# A minibinder against a Eubacteriales carbohydrate-binding protein

The target is a carbohydrate-binding protein from Eubacteriales, or possibly one domain of it.

Target sequence: MKQPYERNGVIVEPVVVKNGDNVTITYDGLLARSGAEHVYLHIGEGSNFTNVRDIRMEKVGDKKFKATVHVAPTSETVNFCFKDCANNWDNNYGKNYVLETPYKLY

The starting binder has 75 residues: SMDIDERIEKIIKELYGDKKVLVFINRPPGSNEPLVPVKVVVDGKPYTIELFMEKDGSALVTDEELRELLKEKIQ

Here is the predicted structure of the unmutated complex.
């Protein structure tokens, strides 16, 4: 499965989220390249980020961060972005990062 | 189509030559606020402009208006 956001420094596994999946997000994008010491994953359901969570990502290398989150979506998408401690956002230049979820959870 | 960061990078290159440019769209997720702070860092120096933006990340500003905004902030 191709990575939809690899050019932004965002790797997602799995790229299609099923109900009850753990999703691992690896990040070395804009905030990391800008020197952020801490990066937070901001993840919610749908474009309005319902049931939103803020998760401090683990630093796993020089300018590389990772988080694993359990996802039980109530909408067809999971949306996420990244924030540093200086209120800078990496939100895919306003579009956010979007993971598809199956409408019917088989 | 050209995303706002690419538009800004191109204008900065035209005005000031090759520079290291970073662009931050500082809209909280889920916000419906159309006037968005955009932080532009040029060779490590930060500048902020405000742009009217659609939810899809497109900016309503023309390239000529954007050029004038950047010139005003950066010189």
């Amino acid at each position: 499965m191709k990575q939809p956001y690899e050019r932004n420094g965002v790797i997602v596994e799995p790229v299609v989220v099923k109900n009850g999946d753990n999703v691992t997000i690896t990040y070395d994008g804009l905030l990391a390249r800008s020197g952020a010491e801490h990066v937070y994953l901001h993840i919610g359901e749908g474009s309005n980020f319902t049931n939103v969570r803020d998760i401090r990502m683990e630093k796993v290398g020089d300018k590389k961060f990772k988080a694993t989150v359990h996802v039980a979506p109530t909408s067809e998408t999971v949306n996420f972005c990244f924030k540093d401690c200086a209120n800078n956002w990496d939100n895919n230049y306003g579009k956010n990062y979007v993971l598809e979820t199956p409408y019917k959870l088989y | 189509s050209m995303d706002i960061d690419e538009r800004i990078e191109k204008i900065i290159k035209e005005l000031y030559g090759d520079k290291k440019v970073l662009v931050f769209i500082n809209r909280p997720p889920g916000s419906n606020e159309p006037l968005v702070p955009v932080k532009v860092v040029v060779d490590g120096k930060p500048y902020t402009i405000e742009l009217f933006m659609e939810k899809d990340g497109s900016a309503l500003v023309t390239d000529e208006e954007l050029r004038e905004l950047l010139k005003e902030k950066i010189q």

The site on the target spans a helical patch around Leu30 and Leu31, a strand surface bearing His42, Cys81, Asn88 and Trp89 with the loop residue Phe49 alongside, and a loop running from Asn91 to Lys95. All structures and effects on binding described here are computed, not measured. Each mutant is built on the incumbent, the best design so far, and compared with it.

## The binder's first strand, its loop and its helix

Carrying P29W, the binder is predicted to bind worse than the incumbent, the starting design. Its loop residue Pro29 nestles against the target's His42, Phe49, Cys81 and Trp89. Tryptophan adds a hydrogen bond to His42 and reaches Val52, but gives up Cys81. The compact, rigid proline probably fits this surface better than a large indole.

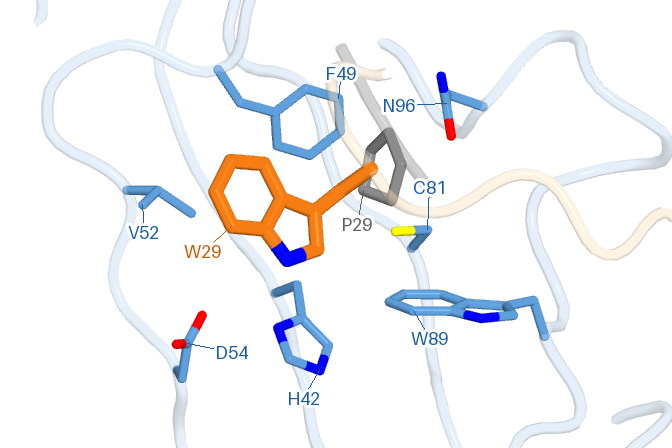
P29W near the target's His42, Phe49, Cys81 and Trp89, with the old side chain gray, the new one orange and target residues blue. Here and below, any dashes link polar atoms that lie close in one sampled model; the discussion ignores those that don't recur across predictions.

Under F24L, the modelled interface becomes much weaker. Phe24, on the binder's first strand, rests against the target's Leu30, Leu31 and Asn88. With leucine there is no reliable bound arrangement, suggesting that hydrophobicity alone cannot replace the broad, flat ring.

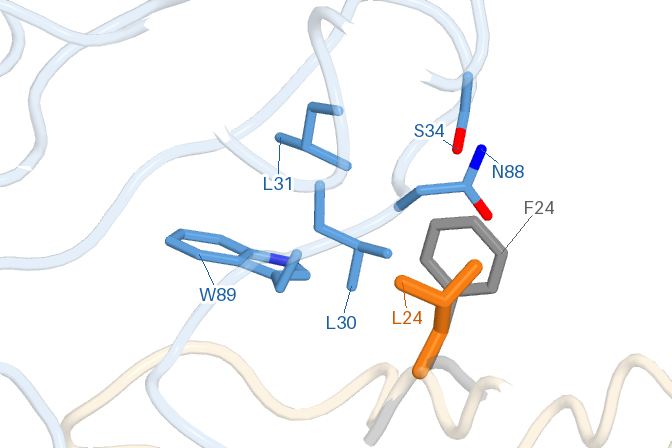
F24L beside the target's Leu30, Leu31 and Asn88.

Here's what D5S with F24M does to this binder: it lowers predicted affinity. Ser5, in the binder's first helix, lies against the target's Tyr93 as aspartate did. Met24 keeps the phenylalanine's three partners, and the binder's Asn26 gains contact with the target's Asn88. These contacts do not explain the loss, and neither mutation can be singled out.

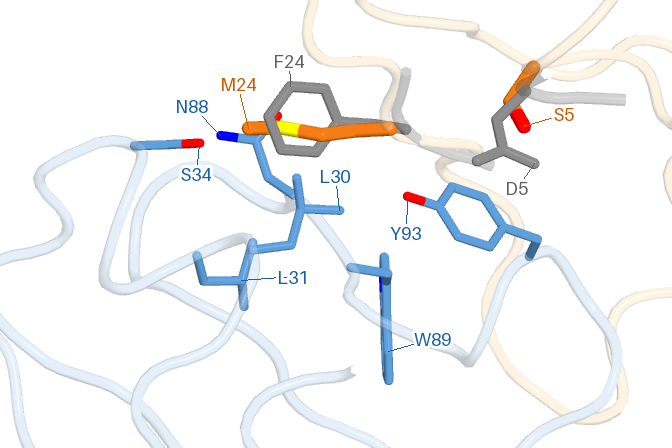
F24M and D5S with the target's Leu30, Leu31, Asn88 and Tyr93.

Our calculations indicate that D5I strongly disfavors complex formation. The aspartate's contact with the target's Tyr93 gives way to an uncertain placement of the binder. A greasy, β-branched side chain may sit poorly near the start of a helix, where small polar residues are often at home.

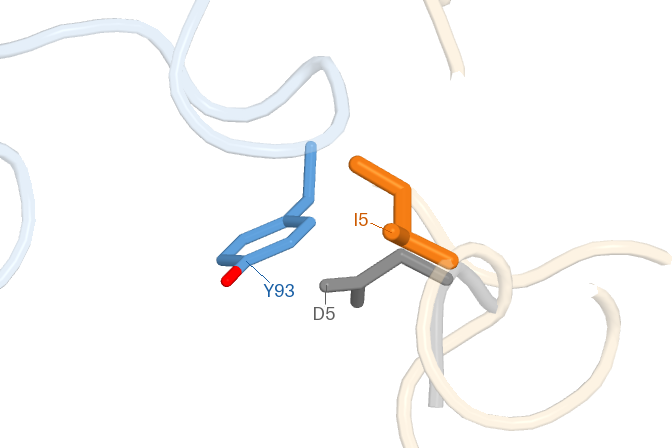
D5I beside the target's Tyr93.

Per the run, F24W with K39L appears to compromise binding severely. In the incumbent, Phe24 covers the target's leucine pair and Lys39, on the binder's second strand, hydrogen-bonds to the target's Asn88. The mutant has no convincing docked structure. The indole may be too bulky, but the two effects cannot be separated.

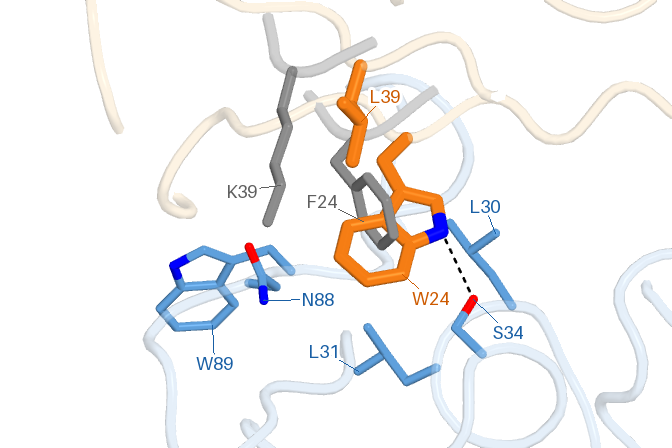
F24W and K39L near the target's Leu30, Leu31 and Asn88.

Binding is evaluated for V23I with P29K, which hurts it badly in the prediction. The binder's Val23 only grazes the target's Leu30 and Tyr93, whereas Pro29 has four partners, and no dependable complex emerges once both change. A flexible, charged lysine on a largely nonpolar surface is the likelier culprit, though this pair cannot establish that.

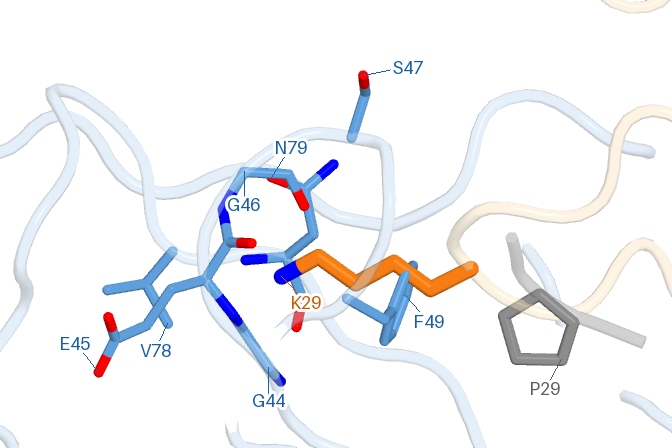
P29K, with the mutant laid onto the earlier design's pose, near the target's Gly44, Ser47, Phe49 and Asn79.

Carrying N26R, the binder is expected to bind worse than the incumbent. Its loop residue Asn26 lies against the target's Trp89 and hydrogen-bonds to that residue's backbone. Arginine leaves the docking uncertain, perhaps because it is too long to make this short-range bond.

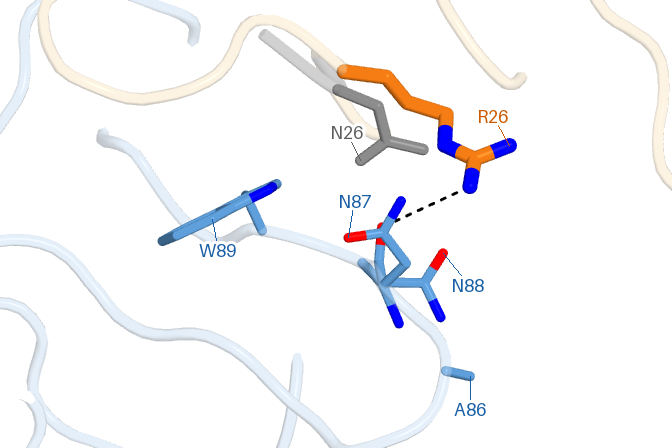
N26R beside the target's Asn87, Asn88 and Trp89.

Under F24V, the computed interface becomes far weaker. The ring's contacts with the target's Leu30, Leu31 and Asn88 give way to no trustworthy arrangement. Valine suits a strand but, like leucine, probably covers too little of this patch.

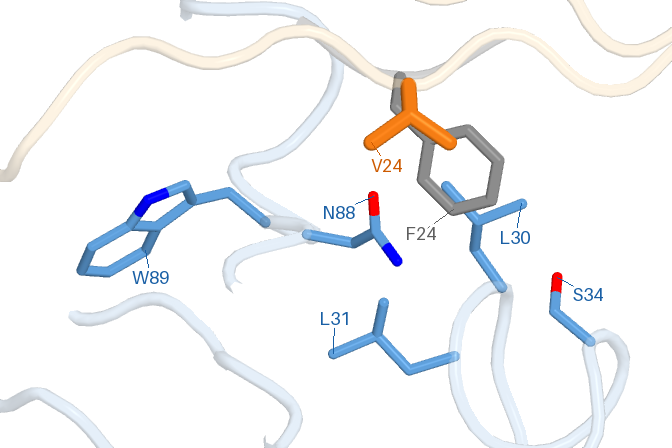
F24V, with the mutant laid onto the earlier design's pose, near the target's Leu30, Leu31 and Asn88.

## Along the target's Asn88 to Gly94 stretch

Here's what K39M does to this binder: it leaves predicted affinity about unchanged, and the incumbent stays. Methionine loses the lysine's hydrogen bond to the target's Asn88 and only brushes that residue. The bond seems dispensable, as is common when water can take over.

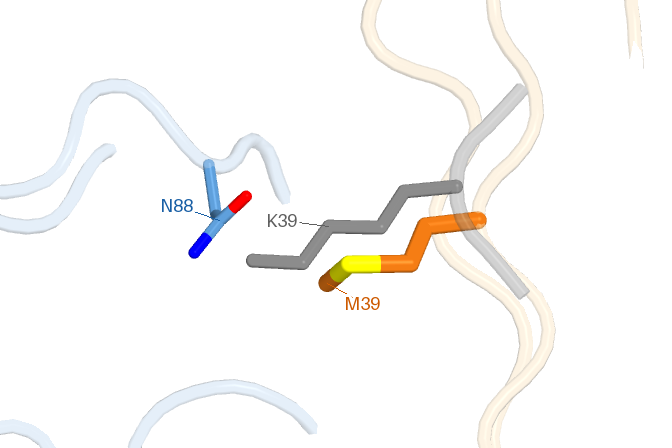
K39M beside the target's Asn88.

Our calculations indicate that R27G disfavors complex formation. The binder's Arg27 makes a backbone hydrogen bond to the target's Asn91, and the glycine mutant cannot be placed with confidence. Glycine retains the backbone groups, so the cost may come from a floppier loop.

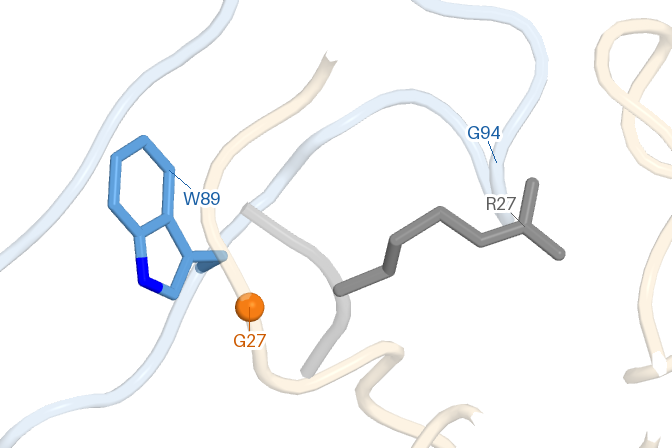
R27G near the target's Trp89 and Gly94.

Per the run, N26W with R27K appears to compromise binding. The original loop residues bond to the target's Trp89 and Asn91, while the mutant has no well-defined bound position. Losing the small amide at 26 is a plausible cause, but the lysine may contribute.

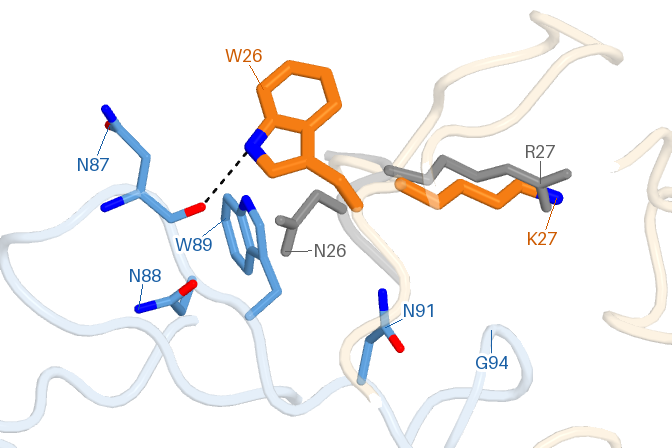
N26W and R27K near the target's Asn88, Trp89 and Asn91.

Binding is evaluated for D5N, which is predicted to help, and this mutant becomes the incumbent. Asparagine lies against the target's Tyr93 just as aspartate did, so the contacts offer no explanation. A neutral amide may suit the aromatic ring better than a carboxylate, while keeping a size and polarity that isoleucine lacks.

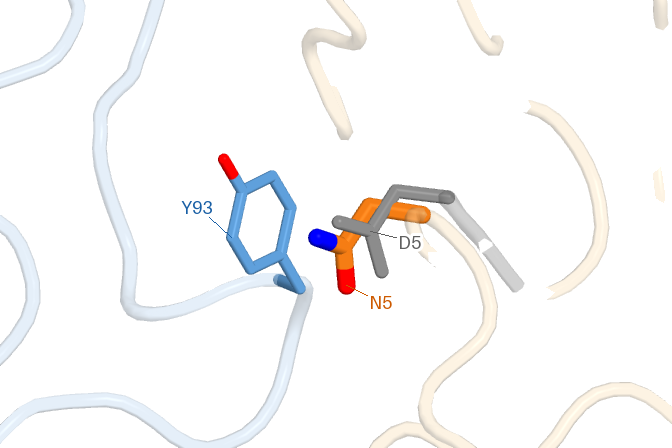
D5N beside the target's Tyr93.

Carrying I25L and K39L, the binder is predicted to bind better than the incumbent, and both mutations join D5N. Leu25, on the first strand, keeps isoleucine's backbone hydrogen bond to the target's Asn91 and its packing against Tyr93. Leu39 trades the hydrogen bond to the target's Asn88 for a glancing touch. The binder's Val23 now lies against Tyr93 and forms a backbone hydrogen bond with it. The strand may have settled closer to the target's loop, though neither mutation can take the credit alone.

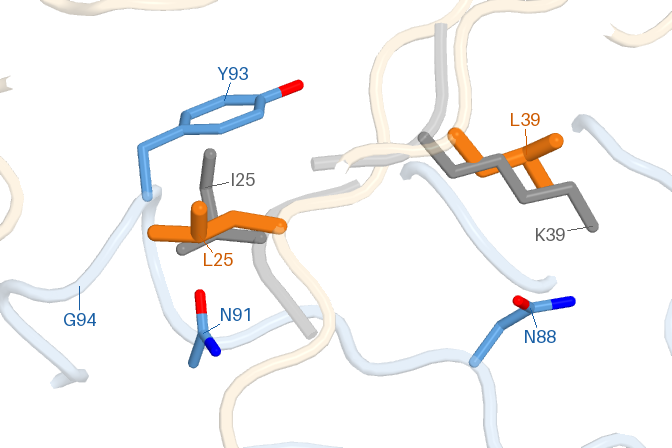
I25L and K39L with the target's Asn88, Asn91, Tyr93 and Gly94.

Under G57F, the modelled interface becomes stronger, and the mutation is carried forward. Gly57, in a binder loop, scarcely reaches the target's Tyr93 and Gly94, whereas phenylalanine lies against Gly94. A glycine leaves its backbone exposed, which plausibly gives the ring a flat resting place. The gain comes although the binder's Val23 loses its hydrogen bond and packing with Tyr93, and its Phe24 loses a contact with the target's Ser34.

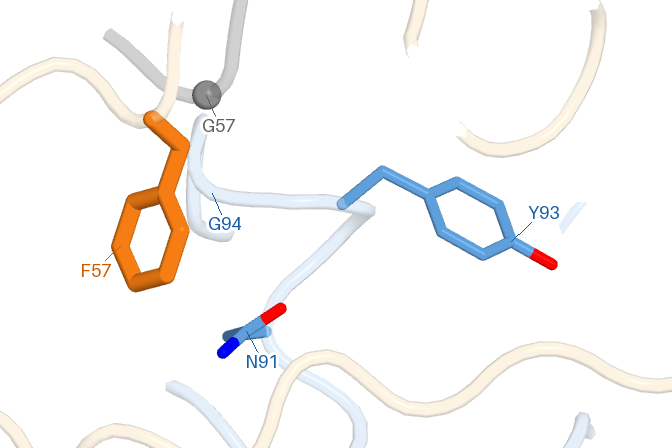
G57F near the target's Asn91, Tyr93 and Gly94.

## The target's leucine patch and aromatic cluster

Here's what F24L does to this incumbent: it sharply lowers predicted affinity. Phenylalanine still meets the target's Leu30, Leu31 and Asn88, and leucine again yields no credible complex. The gains elsewhere apparently cannot make up for the missing ring.

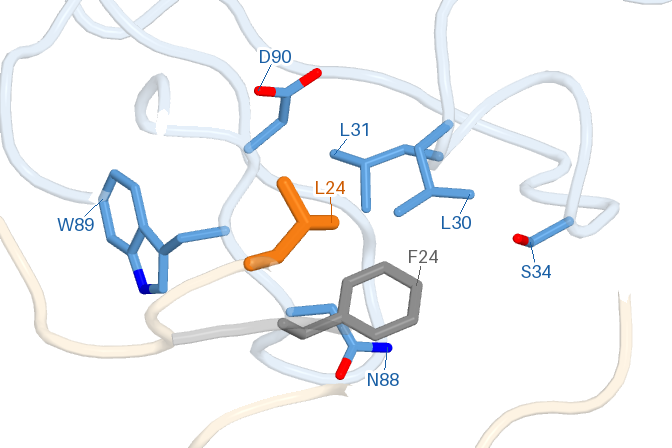
F24L near the target's Leu30, Leu31, Ser34 and Asn88.

Our calculations indicate that P29K strongly disfavors complex formation. Proline's contacts with the target's His42, Phe49, Cys81 and Trp89 give way to an unresolved docking. Here lysine does the damage without V23I, probably by loosening the loop and bringing charge to a mostly nonpolar surface.

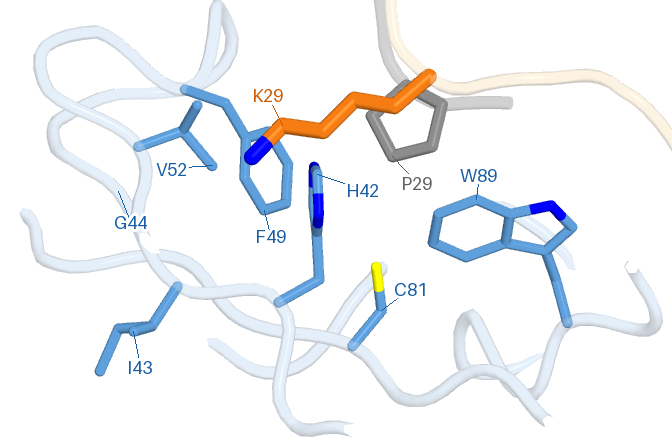
P29K, with the mutant laid onto the earlier design's pose, near the target's His42, Phe49, Cys81 and Trp89.

## What this target wants

The best design carries D5N, I25L, K39L and G57F. It is predicted to bind far better than the start, with a confidently modelled interface.

Final sequence: SMDINERIEKIIKELYGDKKVLVFLNRPPGSNEPLVPVLVVVDGKPYTIELFMEKDFSALVTDEELRELLKEKIQ

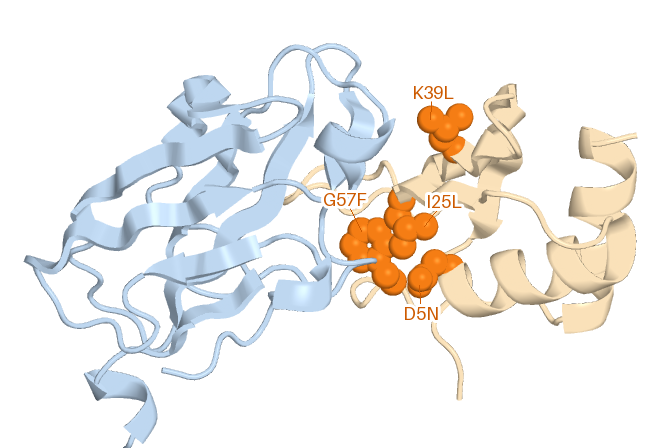
The whole final complex, with the target pale blue, the binder pale orange and side chains that differ from the start as orange spheres.

The predictions favor two anchors on the binder: Phe24 over the target's Leu30, Leu31 and Asn88, and Pro29 against its His42, Phe49, Cys81 and Trp89. Between them, they favor the short amide of Asn26, which in the final model hydrogen-bonds to the target's Asn88 and the Trp89 backbone. The binder's Pro28 also rests on Trp89.

Along the target's Asn91 to Lys95 loop, the preferred binder has a small neutral amide at position 5 beside Tyr93 and a phenyl ring at 57 over Gly94. Its Leu25, adopted together with Leu39, bonds through the backbone to Asn91 and lies against Tyr93. Position 39 seems not to need its charge. The binder's Asp3 salt bridge to the target's Lys95 and its Leu22 contact with Leu30 persist but are untested.

The predictions argue against leucine or valine at binder position 24, tryptophan or lysine at 29, arginine at 26, glycine at 27 and isoleucine at 5. They favor keeping the close-fitting anchors and refining the contacts around them.